# Side-chain swaps in a minibinder against a Rhizophagus TLDc protein

The target was a TLDc domain-containing protein from Rhizophagus. Its site was a surface of strands and loops, where acidic and basic side chains lay beside exposed aromatic rings and leucines.

Target sequence: MNSSDASFTSIFSKIIYNDKDISSFKLLLRGTRDGFKPRKFHEICDDQSHTVTIIKVRDRNEILGGYNPIAWKSDDDYSYTKGSFIFSFKDNNNIENHILSRSISRFSTIHNRSSSCLEFGLSDLTLLDGRGHCKKYDYEKPIRETADYFLVEEYEVFQIV

Starting minibinder, 88 residues: MSIEEFYDLALFAYNQATDYGILAIRYKKEGDPEEVRKIAKKHMKELSKLFNEFEEALEKAKNEEEAKKLFIEYNKKLFEAVIKELKQ

The two are predicted to dock like this:
């Protein structure tokens, strides 16, 4: 499955990531190609900036994601950026119904835990090893109705070039 | 329980324990974000080390009983770290 179809990237550019001229997305990571292990995420994505993550929740039409303008790390530390956000689309057939959640923390918006794949805020969006969950703390609104763990069907990390 | 299930439990416990510890640190040091960051970094490093050591040991486990013993010891250390942060 390819979550980078032209319809999604066009909507992302106009609605979610406005104020930026996005010329192309470069695929860095695909879970079914590269594996779902945190080690693999960090091998590919550390030191890469301006990344978009797209997550397909298993057995649902739900898409989750996030934008990180700064470099990923695996130093078990916080990173801060004003420009990060997370989002969700609850129904792929109605992409206009989306949630956009921008950071409200003044000092930590990206967590760089070496034993997880990626994390926005304090688990506002967290990917582990093929699992994830979302809990509102450092971003303005929740992007899922529940904090239950979900299984990942696929995830992709793109770099905006 | 299978070895895979102990891995999942350990991964979920790692994530939860890290978050609870960070919340405790934020509560205790409210108004000093630099101090929160320093302590939270130490907390995250400690818990990542515990999980990585568990993961390495689990790869060598020969059966489910050995995996259970590893998980119990790991889980004790994990929650001791969180309790330390809650007690101050």
């Amino acid at each position: 499955m390819n979550s980078s179809d032209a319809s999604f990237t066009s909507i992302f550019s106009k609605i979610i990531y406005n104020d930026k001229d996005i010329s192309s997305f470069k695929l860095l990571l695909r879970g079914t190609r590269d594996g779902f292990k945190p080690r693999k995420f960090h091998e590919i994505c550390d030191d890469q900036s301006h990344t978009v993550t797209i997550i397909k929740v298993r057995d649902r039409n739900e898409i989750l994601g996030g934008y990180n303008p700064i470099a990923w790390k695996s130093d078990d530390d916080y990173s801060y950026t004003k420009g990060s956000f997370i989002f969700s689309f609850k129904d792929n057939n109605n992409i206009e119904n989306h949630i956009l959640s921008r950071s409200i923390s003044r000092f930590s918006t990206i967590h760089n835990r070496s034993s997880s794949c990626l994390e926005f805020g304090l688990s506002d969006l967290t990917l582990l090893d093929g699992r994830g969950h979302c809990k509102k703390y450092d971003y303005e609104k929740p992007i899922r109705e529940t904090a239950d763990y979900f299984l990942v069907e696929e995830y992709e990390v793109f770099q905006i070039v | 329980m299978s070895i895979e299930e102990f891995y999942d439990l350990a991964l979920f416990a790692y994530n939860q324990a890290t978050d609870y510890g960070i919340l405790a640190i934020r509560y205790k040091k409210e108004g000093d974000p630099e101090e929160v960051r320093k302590i939270a970094k130490k907390h995250m490093k400690e818990l990542s080390k515990l999980f990585n050591e568990f993961e390495e040991a689990l790869e060598k486990a020969k059966n489910e009983e050995e995996a259970k013993k590893l998980f119990i010891e790991y889980n004790k250390k994990l929650f001791e770290a969180v309790i330390k942060e809650l007690k101050q």

Binder helix 1 ran from target D129 and R131 past Y149 and R113 to L122 and Y137. Helix 2 covered target D76, D77 and Y78 and reached S115. Each round altered the template, meaning the best design so far, and swaps always name binder residues. All structures and binding outcomes were computed, and none was tested by experiment.

## The middle and far end of helix 1

Round 1 made the swap N15Q, and predicted binding weakened sharply relative to the template. N15 had hydrogen-bonded to target R113, H133 and Y149. Glutamine instead rested against R113 and bonded to target S116, while binder Y7, F12 and Y14 also lost contacts. The extra methylene probably pushed the amide past its partners.

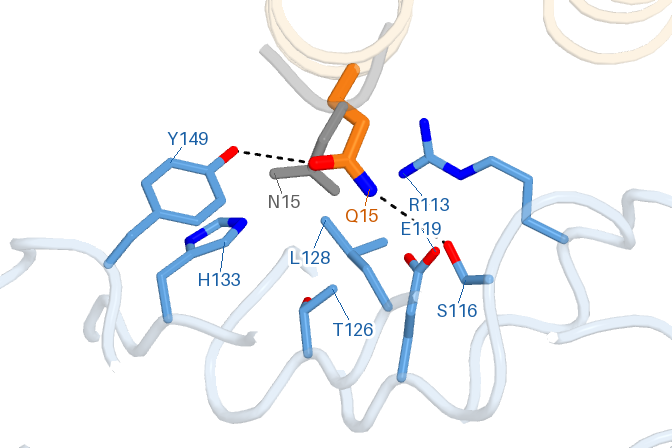
N15Q near target R113, S116, H133 and Y149, with the old side chain gray, the new one orange and target residues blue. Dashes in these pictures mark polar contacts in a single prediction; only those that persist from model to model count as bonds in the text.

Round 2 tried L23W. All told, the variant was predicted to bind about as well as the template, which stayed in place. Leucine had touched target L122 and Y137, whereas tryptophan met only Y137, so the larger ring apparently added nothing useful.

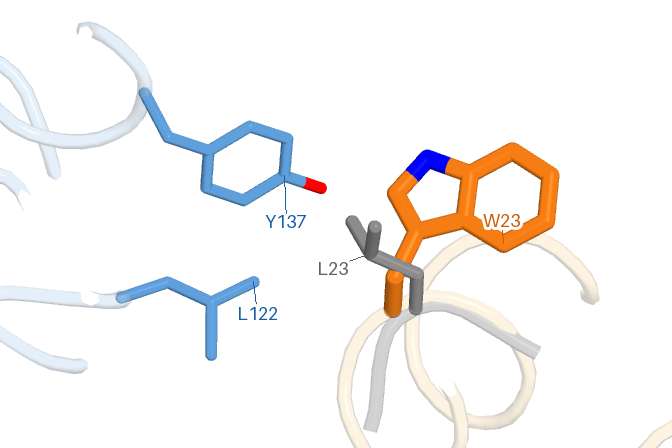
L23W beside target L122 and Y137.

## Along helix 2

Round 3 introduced R37M+N52G, and the complex was predicted to be much looser than with the template. R37 had formed a salt bridge with target D77, lain against Y78 and bonded to its backbone. Methionine traded these for contact with target F107, and glycine gave up the hydrogen bond from N52 to target S115. Either polar loss could have mattered.

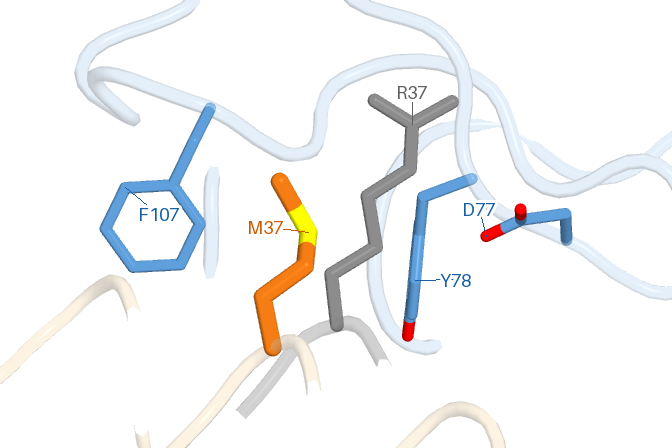
R37M among target D77, Y78 and F107.

## From the N-terminus along helix 1

Round 4 tried S2T+D8Q. In terms of predicted binding, it was an improvement, and it became the template. Position 2, in a loop, had no lasting target contact before or after. Position 8 exchanged a salt bridge with target R131 for a hydrogen bond to the backbone of target D129. A neutral amide may have sat more comfortably beside that acidic residue, although the swaps were not tested separately.

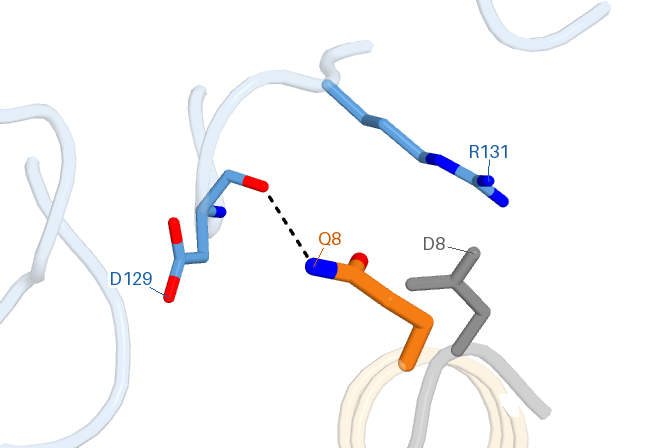
D8Q beside target D129 and R131.

Round 5 made the swap I22W, and the computed call was much weaker binding than the template's. Isoleucine had rested on target L122, and tryptophan reached Y78, F107 and H111 as well. However, binder R26 lost its hydrogen bond to target S108, and binder R37 its salt bridge to target D77. The bulky ring seemed to win its contacts by displacing its neighbours.

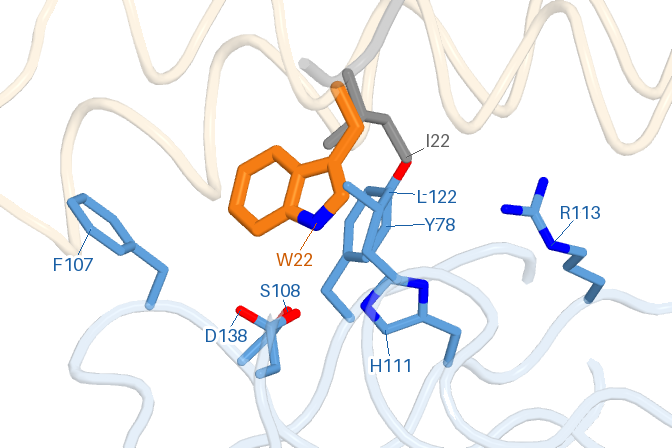
I22W among target Y78, F107, S108, H111 and L122.

Round 6 introduced F12D+Y27D. Overall, this variant was expected to bind more weakly. D12 stayed against target Y149, as phenylalanine had, and added a salt bridge with target R131. Position 27 had no stable target contact in either form. The contacts did not explain the decline, though the cost of stripping water from a carboxylate was one possibility.

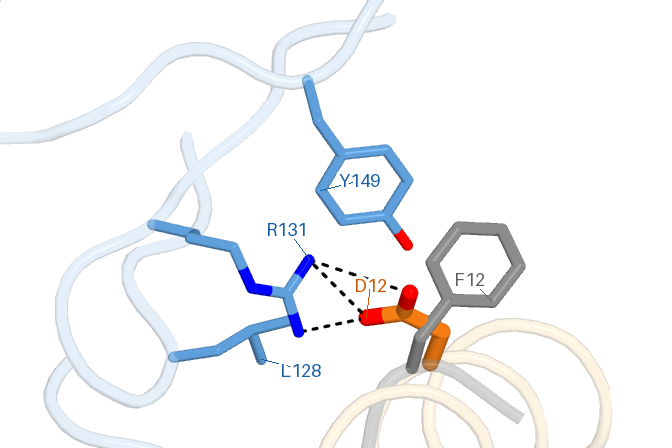
F12D near target L128, R131 and Y149.

## Around target L122, H133 and D77

Round 7 tried D19Y+K41N, one swap on each helix, and the modelled complex was likely far looser than the template's. D19 had formed a salt bridge with target R113 and a hydrogen bond with S123. Tyrosine lay against target L122, S123 and H133, bonding to the last. N41 touched target D77 and Y78 but lacked lysine's salt bridge to D77. Binder Y7, Q8 and L11 also lost contacts with target D129, suggesting that helix 1 had shifted.

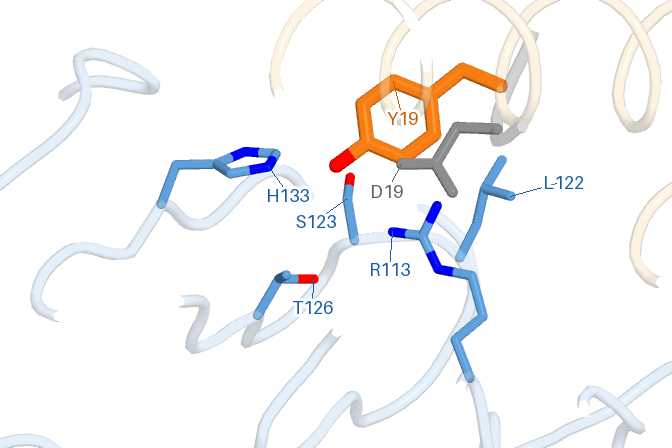
D19Y among target R113, L122, S123 and H133.

Round 8 made the swap D19I. For predicted binding this was a step forward, and the variant became the template. Despite its salt bridge, aspartate had sat close to the like charge of target E119. Isoleucine nestled against target L122, S123 and Y137, while binder N15 and T18 picked up hydrogen bonds to target R113. Nonpolar packing and relief from repulsion probably outweighed the losses, which included the bonds from binder Q8 to target D129 and from N15 to target H133.

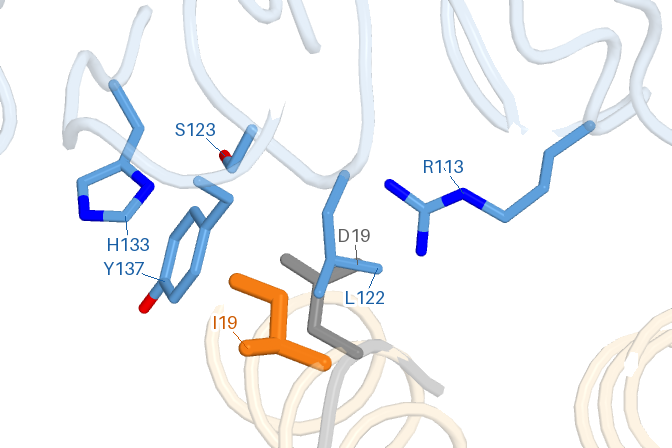
D19I among target R113, L122, S123 and Y137.

Round 9 introduced Q8N+R26L, at opposite ends of helix 1, and predicted binding fell far below the template's. Q8 had by now been bonding to target R131. R26 had lain against target F107, bonded to S108 and paired with D138. The variant could not be placed reliably on the target, so its contacts were unknown. Leucine could not have supplied arginine's polar interactions, and asparagine may have been too short for glutamine's.

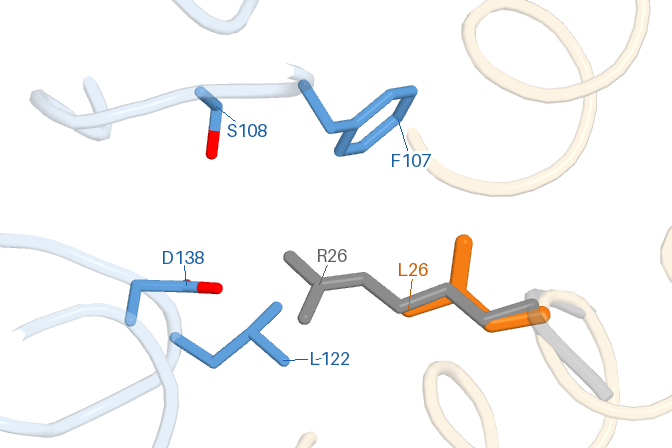
R26L with target F107, S108, L122 and D138.

Round 10 tried Q16M+K41R, one swap on each helix. All told, the variant was predicted to bind far more weakly. Q16 had touched and hydrogen-bonded to target Y149, and K41 had paired with target D77. No trustworthy arrangement of the complex emerged. Methionine lacked the bonding amide, and arginine kept the charge in a different shape, but neither could be singled out.

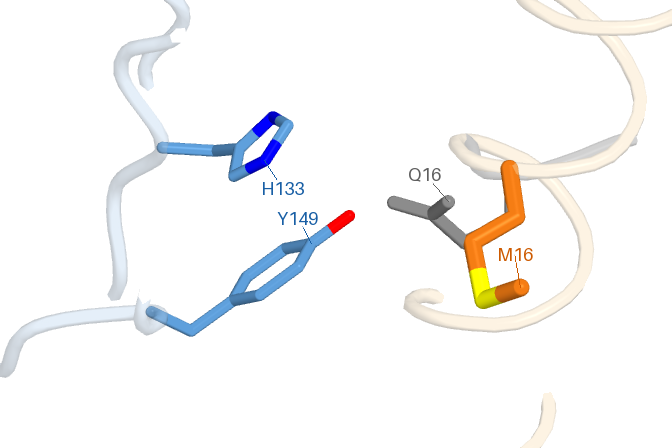
Q16M near target H133 and Y149, with the variant superimposed on the template's pose.

## Around target R113

Round 11 introduced T18D+R37M, again spanning both helices, and the complex was expected to be looser than with the template. D18 turned threonine's hydrogen bond with target R113 into a salt bridge, while binder N15 lost its bond to that arginine. M37 touched target Y78, F107 and S108 but could not pair with D77. As in round 3, lost polar contact at position 37 was a plausible cause that was not isolated.

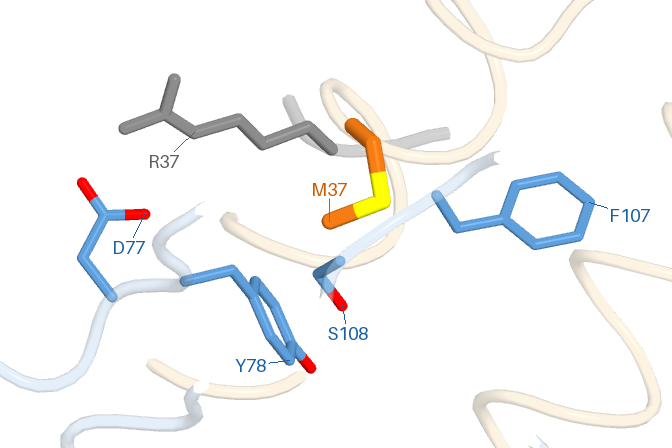
R37M among target D77, Y78, F107 and S108.

Round 12 tried F12I+Y14D on helix 1. In terms of computed binding, it improved on the template and replaced it. Isoleucine preserved the contact with target Y149. Y14 had simply leaned on target R113 and S115, whereas aspartate formed a salt bridge with the first and a hydrogen bond with the second. Binder N52 lost its own bond to S115. The charge pairing offered a reasonable explanation, though I12 may have contributed.

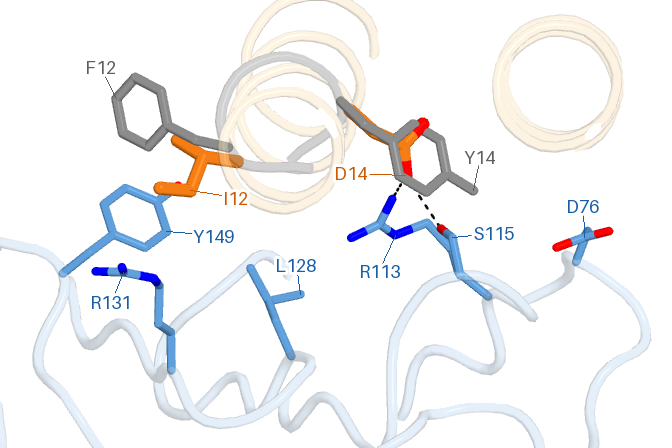
F12I+Y14D with target R113, S115, L128 and Y149.

## Around target Y78 and F107

Round 13 made the swaps P33I+V36W, early in helix 2, and the predicted call was weakened binding. Both positions touched target F107 before and after, so the added bulk found no new partner. Binder E30 also lost its backbone hydrogen bond to target R106. The larger side chains, or the removal of proline, may have disturbed the adjoining loop.

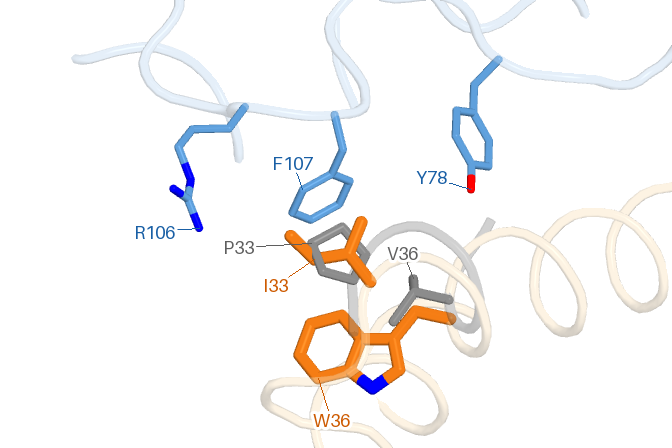
P33I+V36W near target Y78, R106 and F107.

Round 14 introduced A10G+R37H. On balance, the variant was predicted to bind much like the template, and it was not carried forward. Position 10, on helix 1, had no persistent target contact either way. H37 replaced arginine's salt bridge to target D77 with a hydrogen bond, and still lay against Y78 and bonded to its backbone. This suggested that polar bonding mattered more here than a full positive charge.

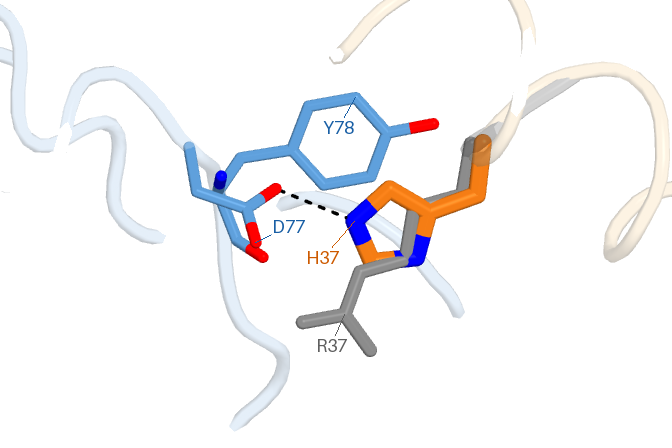
R37H beside target D77 and Y78.

## The margins of the interface

Round 15 tried Y7L+S48D, on helices 1 and 2, and the complex was predicted to be far looser than the template's. Y7 had touched and hydrogen-bonded to target D129, and S48 had bonded to target D76 and S114. The variant's placement was too uncertain to read contacts from. Leucine lacked the hydroxyl, and aspartate would probably have been repelled by D76.

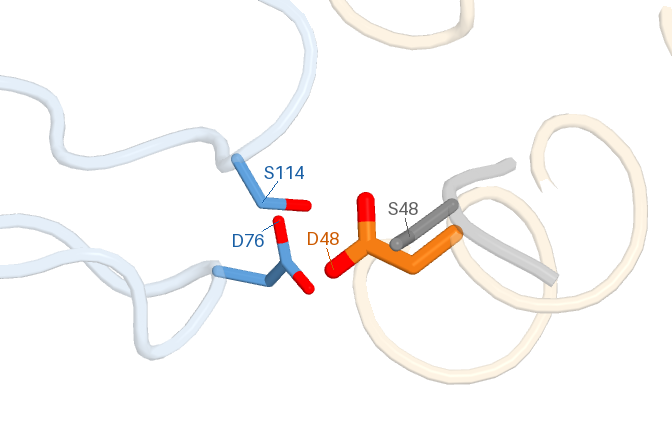
S48D near target D76 and S114, with the variant superimposed on the template's pose.

Round 16 introduced I12F+E30Y, in helix 1 and the loop after it. For predicted binding, this was a step backward. Isoleucine had rested on target Y149, but the restored phenylalanine only grazed L128. Y30 met target F107 in place of the backbone bond to R106. Binder Y7 and Q16 lost their hydrogen bonds to target D129 and Y149, hinting that either swap had unsettled helix 1.

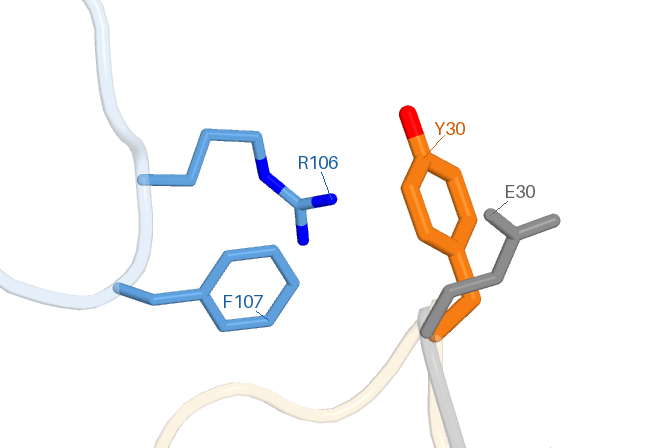
E30Y beside target R106 and F107.

## The whole interface

The best design came from round 12 and carried S2T+D8Q+F12I+Y14D+D19I. It was predicted to bind far better than the starting design, with a confidently modelled interface.

Final sequence: MTIEEFYQLALIADNQATIYGILAIRYKKEGDPEEVRKIAKKHMKELSKLFNEFEEALEKAKNEEEAKKLFIEYNKKLFEAVIKELKQ

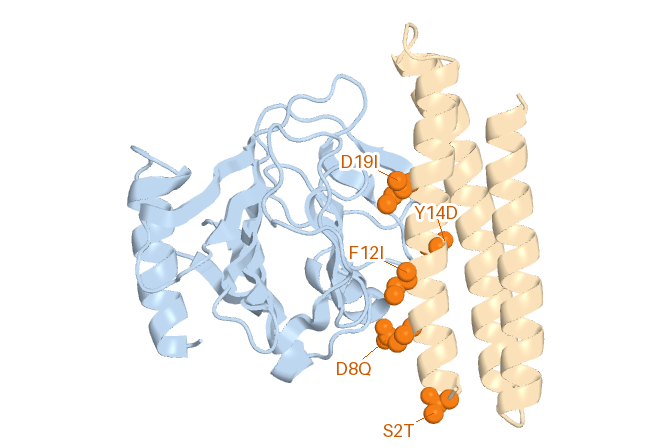
The final complex, with the target pale blue, the binder pale orange and the side chains that differ from the start as orange spheres.

On helix 1, the predictions favored hydrogen-bonding Y7 and neutral Q8 toward target D129 and R131, and I12 with the amides N15 and Q16 against target Y149. Acidic D14 and the hydroxyl of T18 engaged target R113. Aliphatic I19, I22 and L23 covered target L122 and Y137, and D19I was the only gain traced to a single swap. R26 supplied a long, positive side chain for target S108 and D138.

On helix 2, they favored a polar donor, arginine or histidine, at position 37 and lysine at 41, both facing target D77, with a small hydroxyl at 48 beside target D76. A40, M44 and F51 provided nonpolar packing but were never varied.

The predictions argued against lengthening N15 or placing tryptophan at 22. Less directly, through paired swaps, they disfavored added bulk around the connecting loop, an acid at 48, and nonpolar replacements at 7, 16, 26 or 37. Overall, they favored side chains that matched the local charge and fitted without dislodging their neighbours.